# Antibody Fv mutants against a DUF2528 family protein

A loop tryptophan stands out among the many acidic side chains at this site on the target, a DUF2528 family protein from Enterobacterales. Every structure here, like every gain or loss, is a computational estimate rather than a measurement.

Target sequence: MRINRTEIDFNGGTVTDDTLFITDFDGPVDYIDEDILLVEYANDFSVDVSFHEGSNDLSVNVIRGSDWDNPVYRKTIGLRDKSVLLQSIREAIEIAVKG

Starting Fv: VH: EVQLVESGGGLVQPGGSLRLSCAASGFFFSHREMNWVRQAPGKGLEWVGEIENEANSYTTHYAESVKGRFTISRDDSKNSLYLQMNSLKTEDTAVYYCARVRSTNASLTRTVKSLDPWGQGTTVTVSS VL: DIVMTQTPLSLSVTPGQPASISCKSSQSLRESFGVNSLNWVLQKPGQSPQRLIYEASKRASGVPDRFSGSGSGTDFTLKISRVEAEDVGVYYCMQGYKWPTFGQGTKLEIK

Predicted complex (target, then binder):
Amino acid sequence: MRINRTEIDFNGGTVTDDTLFITDFDGPVDYIDEDILLVEYANDFSVDVSFHEGSNDLSVNVIRGSDWDNPVYRKTIGLRDKSVLLQSIREAIEIAVKG
Amino acid sequence: EVQLVESGGGLVQPGGSLRLSCAASGFFFSHREMNWVRQAPGKGLEWVGEIENEANSYTTHYAESVKGRFTISRDDSKNSLYLQMNSLKTEDTAVYYCARVRSTNASLTRTVKSLDPWGQGTTVTVSS
Amino acid sequence: DIVMTQTPLSLSVTPGQPASISCKSSQSLRESFGVNSLNWVLQKPGQSPQRLIYEASKRASGVPDRFSGSGSGTDFTLKISRVEAEDVGVYYCMQGYKWPTFGQGTKLEIK
Repeated sequence: MRINRTEIDFNGGTVTDDTLFITDFDGPVDYIDEDILLVEYANDFSVDVSFHEGSNDLSVNVIRGSDWDNPVYRKTIGLRDKSVLLQSIREAIEIAVKG
Repeated sequence: EVQLVESGGGLVQPGGSLRLSCAASGFFFSHREMNWVRQAPGKGLEWVGEIENEANSYTTHYAESVKGRFTISRDDSKNSLYLQMNSLKTEDTAVYYCARVRSTNASLTRTVKSLDPWGQGTTVTVSS
Repeated sequence: DIVMTQTPLSLSVTPGQPASISCKSSQSLRESFGVNSLNWVLQKPGQSPQRLIYEASKRASGVPDRFSGSGSGTDFTLKISRVEAEDVGVYYCMQGYKWPTFGQGTKLEIK
């Protein structure tokens, strides 16, 4: 399972991590980086997608400022759930953009 | 399957030079920081140095005990890590391990690091 | 350099009994946002080191649940609830807060 760049509109965010688009989530987990996607917005919000080796799943997070302990949005997604992952990223971007 | 295989160890005289290699497979080598760690006979583990990934311009860092004498390099096209050791001393006698850095997000700008996996090691003996 | 101090340096345990190893760091290993950069590494006889615990309390893949890590800041503990023969080796704590440094090691033996 792979995500194409054309499937996500970042709505003016600055993408600083984007291994999302080169990752095969159905492939060996050793080829999945922990830092999947990081998008920064001018309003000091960020969208993070991370891989968790202990549980073999992904999280989609919206972070205000630097407060990673208290994300304003967090959703855990299985590695094979492409449509859920895409929808969760889009939801996270909408939340981050609105501030 | 992630594998790290060190080679290039051997017997060398004080003041000599030796180059170690670490062949990597089973992961995106260019994305990962890599470490060298050594273990003198009957002693504990000692960090030798780190080379950062392509995104961080391959910056290197060294323990004070080896700074100026050892050079870490990598060739991402060959999935290979290197340790050039010059001006070797008897104190450099050790098993040398390469290790992959694993990172976990702690903030936008910080990660928490661990070493996994470690290679099998290659033995360097510095003796007259 | 961050100094890591392990106690005890040697531990002899009857099979089936618990074991506990302490690690103290010379400065806090607590990262921004509450994460602790403390690792436990096991080196079995004749083998290379292997990651056991990361982030103070998370088990690496394939590590049995009889191993648990705890602690925060400067004080950390590794516990083995029931020691088995395969647990023999030297246990090192390692900080990943700055450039890695290791404790002296704790040799675990079966009585």

Numbering is sequential along each chain, not by an antibody scheme. Binder residues are marked heavy or light; all others are the target's. In the starting Fv, the first lead, arginines pair with target Glu34 and Glu53, while CDR-H3 and CDR-L1 meet at Trp68.

## 1. Light F33Y

Light F33Y is predicted to be damaging. Light Phe33, in CDR-L1, rests against target Trp68. The mutant adds only a hydroxyl but cannot be placed reliably on the target, so contacts offer no explanation.

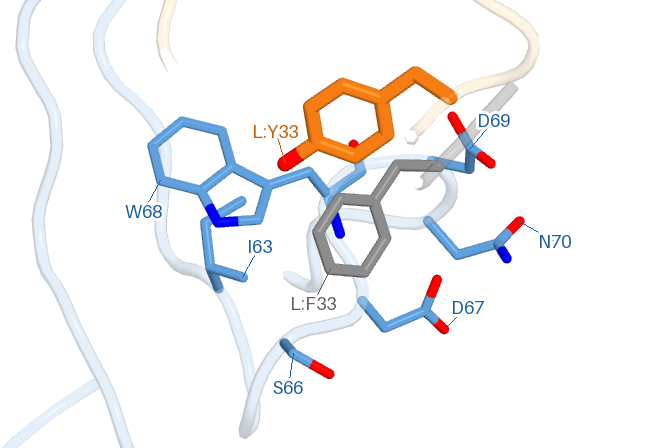
Light F33Y laid onto the lead's pose near target Trp68 and Asp69, with the old side chain gray, the new one orange and target residues blue. In every panel, a dashed line is a polar contact in that particular model; the text goes by what most predictions agree on, which may be fewer bonds.

## 2. Heavy S103P / light S61N

The heavy S103P / light S61N mutant is less likely to bind, by the model. The serines, in CDR-H3 and CDR-L2, only graze target Glu34 and Glu53 respectively, and the mutant's pose is uncertain. Proline may constrain the loop, but neither mutation is tested alone.

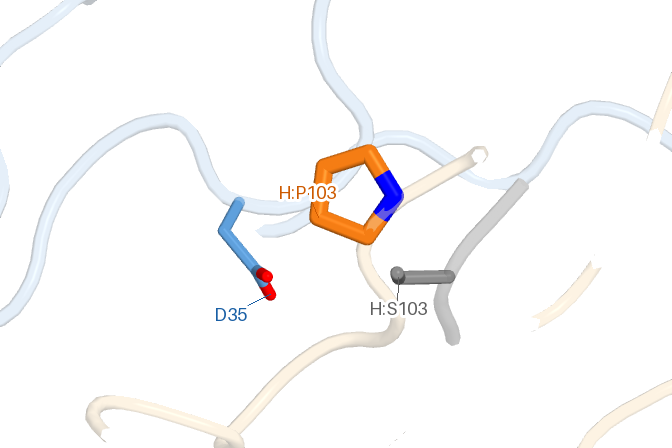
Heavy S103P beside target Asp35.

## 3. Heavy G26Y

Heavy G26Y lowers the predicted likelihood of binding. Heavy Gly26 in CDR-H1 brushes target Asp30 and Tyr31, and with tyrosine no dependable complex emerges. The loop may need glycine's small size or flexibility.

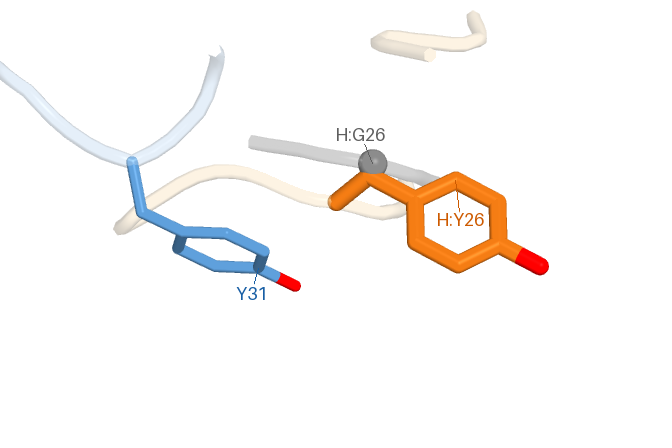
Heavy G26Y beside target Tyr31.

## 4. Heavy L108T / light F33W

Together, heavy L108T / light F33W are predicted to be damaging. Heavy Leu108 in CDR-H3 lies against target Leu38 and shares Trp68 with light Phe33. The mutant has no trustworthy pose; shrinking one side chain while enlarging the other may spoil this hydrophobic fit.

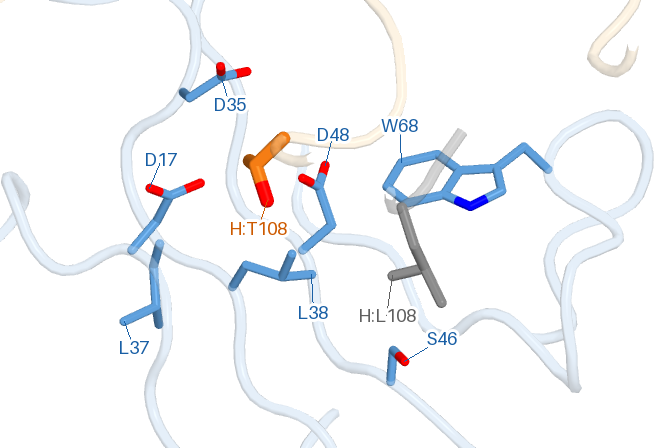
Heavy L108T laid onto the lead's pose near target Leu38, Asp48 and Trp68.

## 5. Heavy G26K / S107R

With heavy G26K / S107R, the Fv is less likely to bind, by the model. Heavy Gly26 skims target Asp30 and Tyr31, and heavy Ser107 in CDR-H3 skims Trp68. The mutant finds no convincing placement, suggesting that positive charge alone is not enough on this acidic surface.

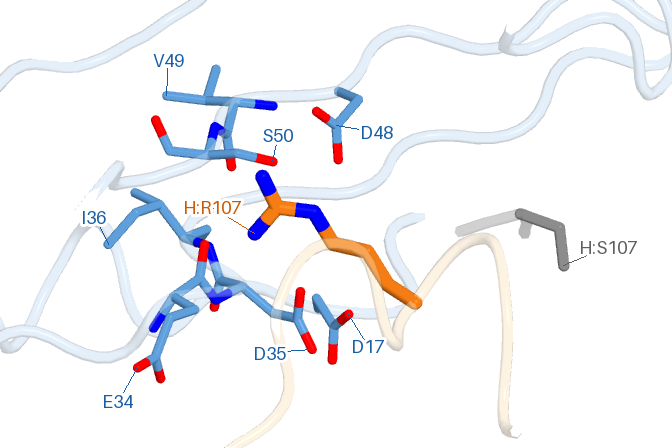
Heavy S107R laid onto the lead's pose near target Glu34, Asp35 and Asp48.

## 6. Heavy R100K

The model finds heavy R100K damaging. Heavy Arg100, at the base of CDR-H3, has only marginal contact with target Asp30. Lysine keeps the charge, yet the pose becomes unreliable, which that faint contact does not explain.

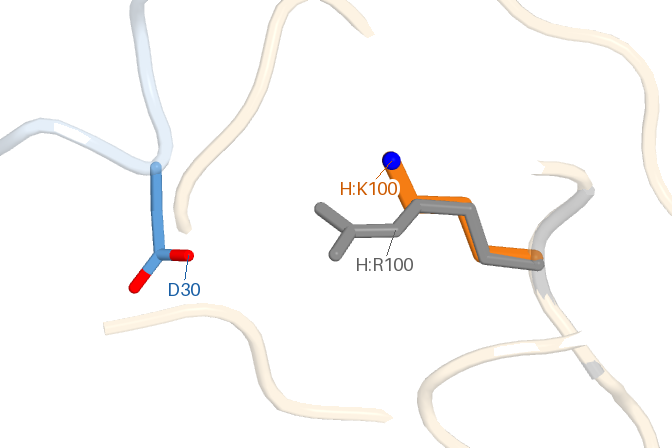
Heavy R100K laid onto the lead's pose near target Asp30.

## 7. Heavy T104R

Heavy T104R is predicted to be strongly advantageous, and this mutant becomes the current lead. Heavy Thr104 in CDR-H3 has no consistent partner, whereas arginine reaches target Glu34 and lies against it. Neighbouring heavy Asn105 also gains contact with Asp35. A long, positive side chain plausibly suits this acidic loop, although no new salt bridge appears.

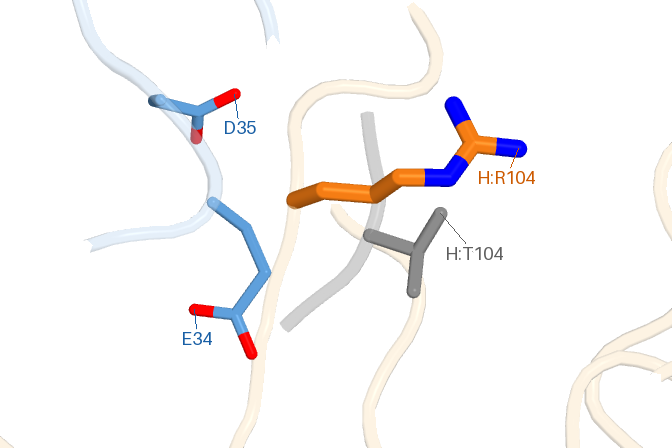
Heavy T104R with target Glu34 and Asp35.

## 8. Heavy S103G / S107K

Heavy S103G / S107K makes binding less likely than for the current lead, by the model. Heavy Gly103 grazes target Glu34 and Asp35 as serine does, while the faint contact at heavy 107 shifts from Trp68 to Ser66. The cost may be indirect: heavy Asn105 and Leu108 both come away from target Trp68, and light Phe33 loses its backbone hydrogen bond to Asp69.

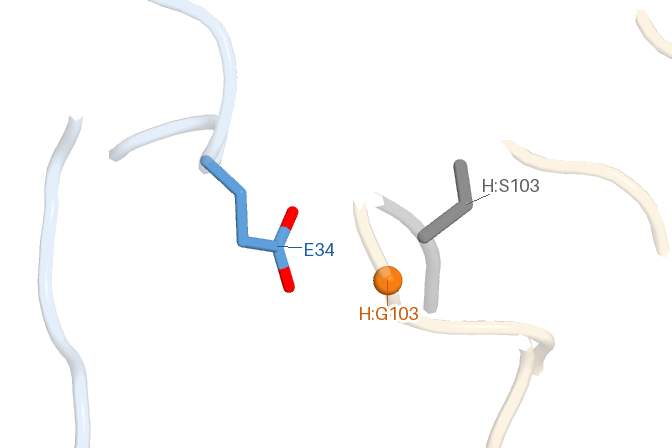
Heavy S103G beside target Glu34.

## 9. Light F33E / G34L

Light F33E / G34L is predicted to be advantageous, and both mutations are carried forward. Light Glu33 gives up the ring's contact with target Trp68 but keeps the backbone hydrogen bond to Asp69. Where glycine hardly meets Asp69, light Leu34 presses against it and adds a backbone hydrogen bond.

Elsewhere, light Ser32 gains a hydrogen bond to Asp69, and light Ser61 a backbone one to Glu53. Light Tyr54 shifts from Glu53 to Gly54, heavy Arg102 loses its Glu53 salt bridge, and heavy Phe27 its backbone bond to Tyr31. A closer fit around Asp69 may outweigh these losses, though neither mutation can be credited alone.

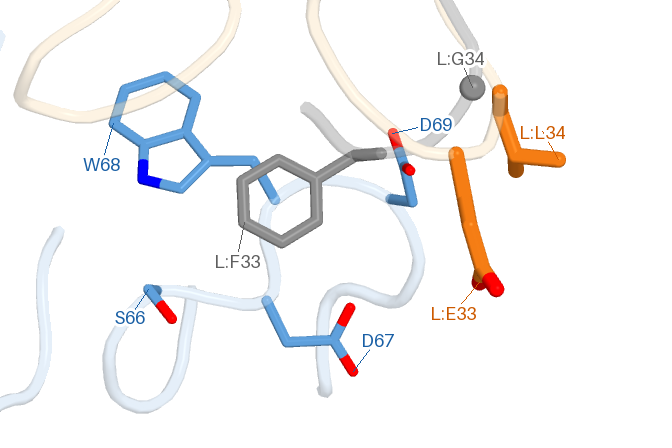
Light F33E / G34L beside the target stretch from Ser66 to Asp69.

## 10. Heavy R100G / light S61R

The heavy R100G / light S61R mutant is far less likely to bind, by the model. Heavy Gly100 loses the glancing contact with target Asp30. Light Arg61 keeps serine's Glu53 contacts, reaches Val29 and forms salt bridges with Asp30 and Glu53. Heavy Arg102 pairs with Glu53 again, but both it and heavy Arg32 lose their bridges to Glu34, which appear to matter more than those gained.

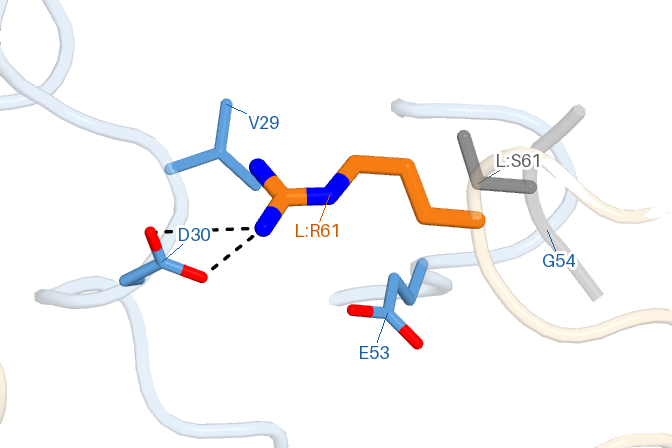
Light S61R among target Val29, Asp30, Glu53 and Gly54.

## 11. Heavy A106V / light E33Y

Heavy A106V / light E33Y is predicted to be advantageous and gives the new current lead. Heavy Val106 in CDR-H3, like alanine, only brushes target Trp68. Light Tyr33 keeps the Asp69 backbone bond, nestles against Asp48, Asn61, Ile63 and Trp68, and hydrogen-bonds to Asp48 and Asn61.

Heavy Arg104 extends to Ser50 and His52, and heavy Asn105 gains a hydrogen bond to Asp35, while heavy Ser107 loses its Trp68 packing and light Ser32 its Asp69 bond. Tyrosine's ring and hydroxyl seem suited to this partly polar patch. The same residue is unfavorable in mutant 1, so its value probably depends on the accompanying mutations.

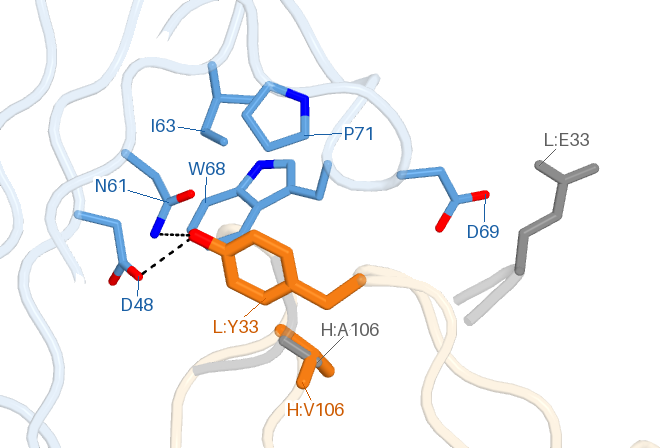
Heavy A106V / light E33Y near target Asp48, Asn61, Ile63 and Trp68, with the old binder laid onto the new pose.

## 12. Heavy R104L

The prediction for heavy R104L is severely damaging. Leucine still meets target Glu34 but no longer Ser50 or His52. Light Tyr33 loses its packing with Asp48, and light Tyr54 with Gly54. Heavy Arg102 regains its Glu53 bridge, but heavy Asp116 brings a like charge near that glutamate. As with threonine, arginine's reach and charge seem to be missed.

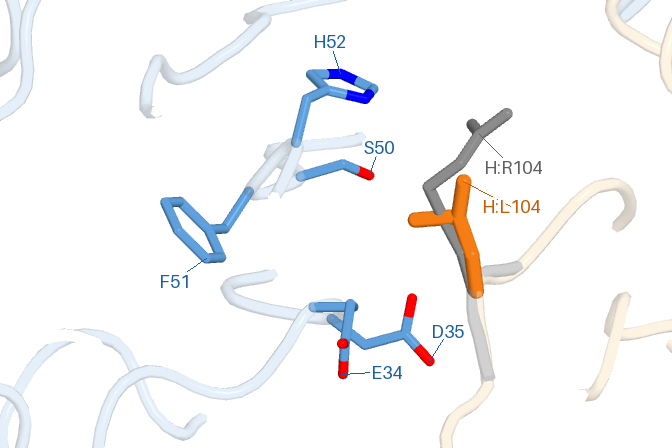
Heavy R104L with target Glu34, Ser50 and His52.

## 13. Heavy R32K

Heavy R32K leaves the Fv less likely to bind, by the model. Lysine preserves this CDR-H1 position's salt bridges to target Asp33 and Glu34, and new contacts form elsewhere with Asp30 and Tyr31. However, heavy Arg104 leaves Ser50 and His52, and heavy Leu108 leaves Trp68. The interface may be shifting toward Asp30 at the expense of more useful contacts.

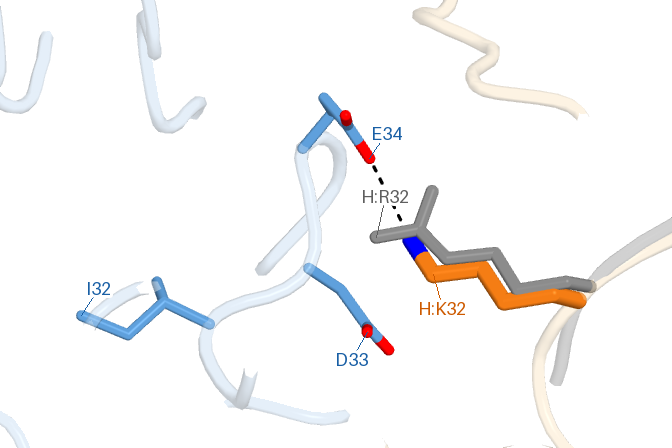
Heavy R32K with target Ile32, Asp33 and Glu34.

## 14. Light Y33L

Light Y33L is predicted to be damaging. Of tyrosine's contacts, leucine retains only the backbone bond to target Asp69. Light Ser32 recovers its Asp69 bond, but heavy Arg104 loses Ser50 and His52. This single mutation supports a role for tyrosine in the current lead, probably through both ring and hydroxyl.

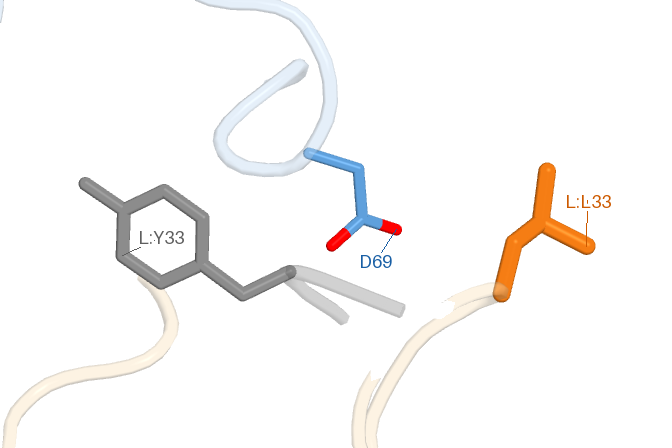
Light Y33L near target Asp69, with the old binder laid onto the new pose.

## 15. Light Y33K / L34K

Light Y33K / L34K reduces the modelled chance of binding. Both lysines, and light Ser32, hydrogen-bond with target Asp69, but tyrosine's contacts with Asp48, Asn61, Ile63 and Trp68 disappear. Heavy Arg104 again loses Ser50 and His52, and light Tyr54 its Gly54 packing. Added charge apparently cannot replace the aromatic fit.

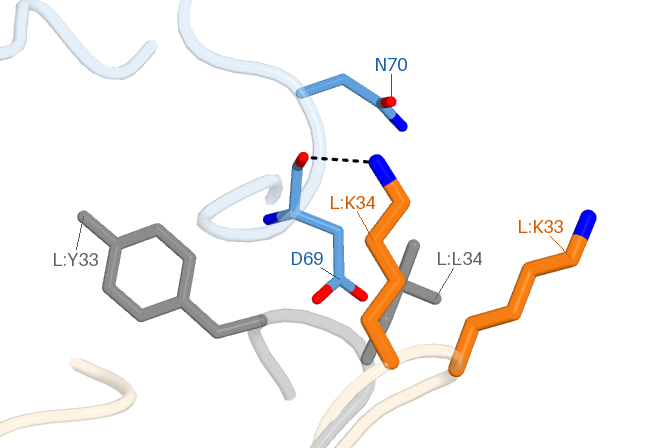
Light Y33K / L34K near target Asp69 and Asn70, with the old binder laid onto the new pose.

## 16. Heavy N105R / L108S

Heavy N105R / L108S is predicted to be damaging. Heavy Arg105 trades asparagine's side-chain hydrogen bonds to target Asp17 and Asp35 for salt bridges to Asp17 and Asp48, and reaches Leu37, Leu38 and Trp68. Heavy Ser108 gives up leucine's packing against Leu38, Glu40 and Trp68. Light Tyr33 also loses its Asp48 hydrogen bond, and heavy Arg104 its Ser50 and His52 contacts. Lost hydrophobic contact, competition for Asp48, or both could be responsible.

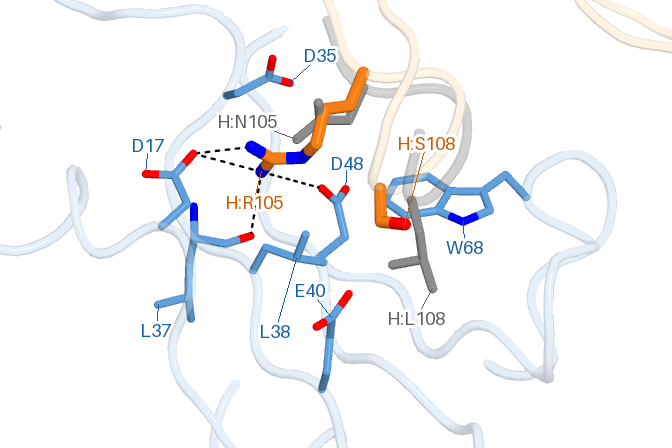
Heavy N105R / L108S among target Asp17, Asp35, Leu38, Asp48 and Trp68.

## The final lead and what the target favors

Mutant 11 is the best overall and is far more likely to bind than the start, by the model. It carries heavy T104R / A106V and light F33Y / G34L, and its interface is predicted with confidence.

Final Fv: VH: EVQLVESGGGLVQPGGSLRLSCAASGFFFSHREMNWVRQAPGKGLEWVGEIENEANSYTTHYAESVKGRFTISRDDSKNSLYLQMNSLKTEDTAVYYCARVRSRNVSLTRTVKSLDPWGQGTTVTVSS VL: DIVMTQTPLSLSVTPGQPASISCKSSQSLRESYLVNSLNWVLQKPGQSPQRLIYEASKRASGVPDRFSGSGSGTDFTLKISRVEAEDVGVYYCMQGYKWPTFGQGTKLEIK

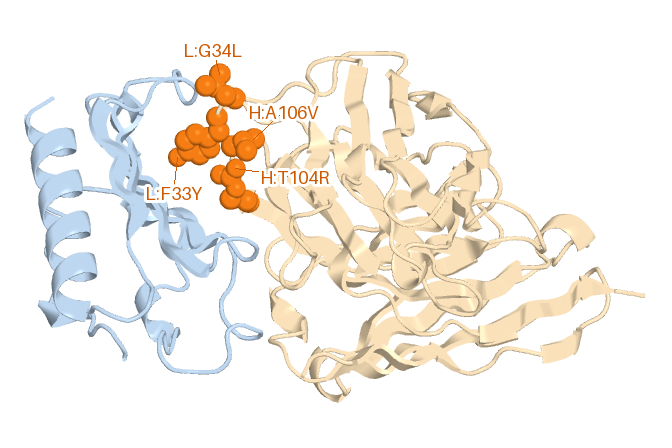
The final complex, with the target pale blue, the binder pale orange and side chains that differ from the start as orange spheres.

The predictions favor arginines around target Glu34: heavy Arg32 and heavy Arg102 for salt bridges, and heavy Arg104 to span Glu34, Ser50 and His52. Around Trp68 they favor hydrophobic heavy Leu108 and, in this background, tyrosine at light 33, with light Leu34 against Asp69. Heavy Asn105 supplies hydrogen bonds to Asp17 and Asp35, while light Arg51 and light Ser61 hold Glu53.

They disfavor large side chains at heavy 26, lysine in place of heavy Arg32 or heavy Arg100, and the tested combinations that replace heavy Ser103. Extra positive charge is best avoided when its new salt bridges cost the existing contacts at Glu34 or around Trp68.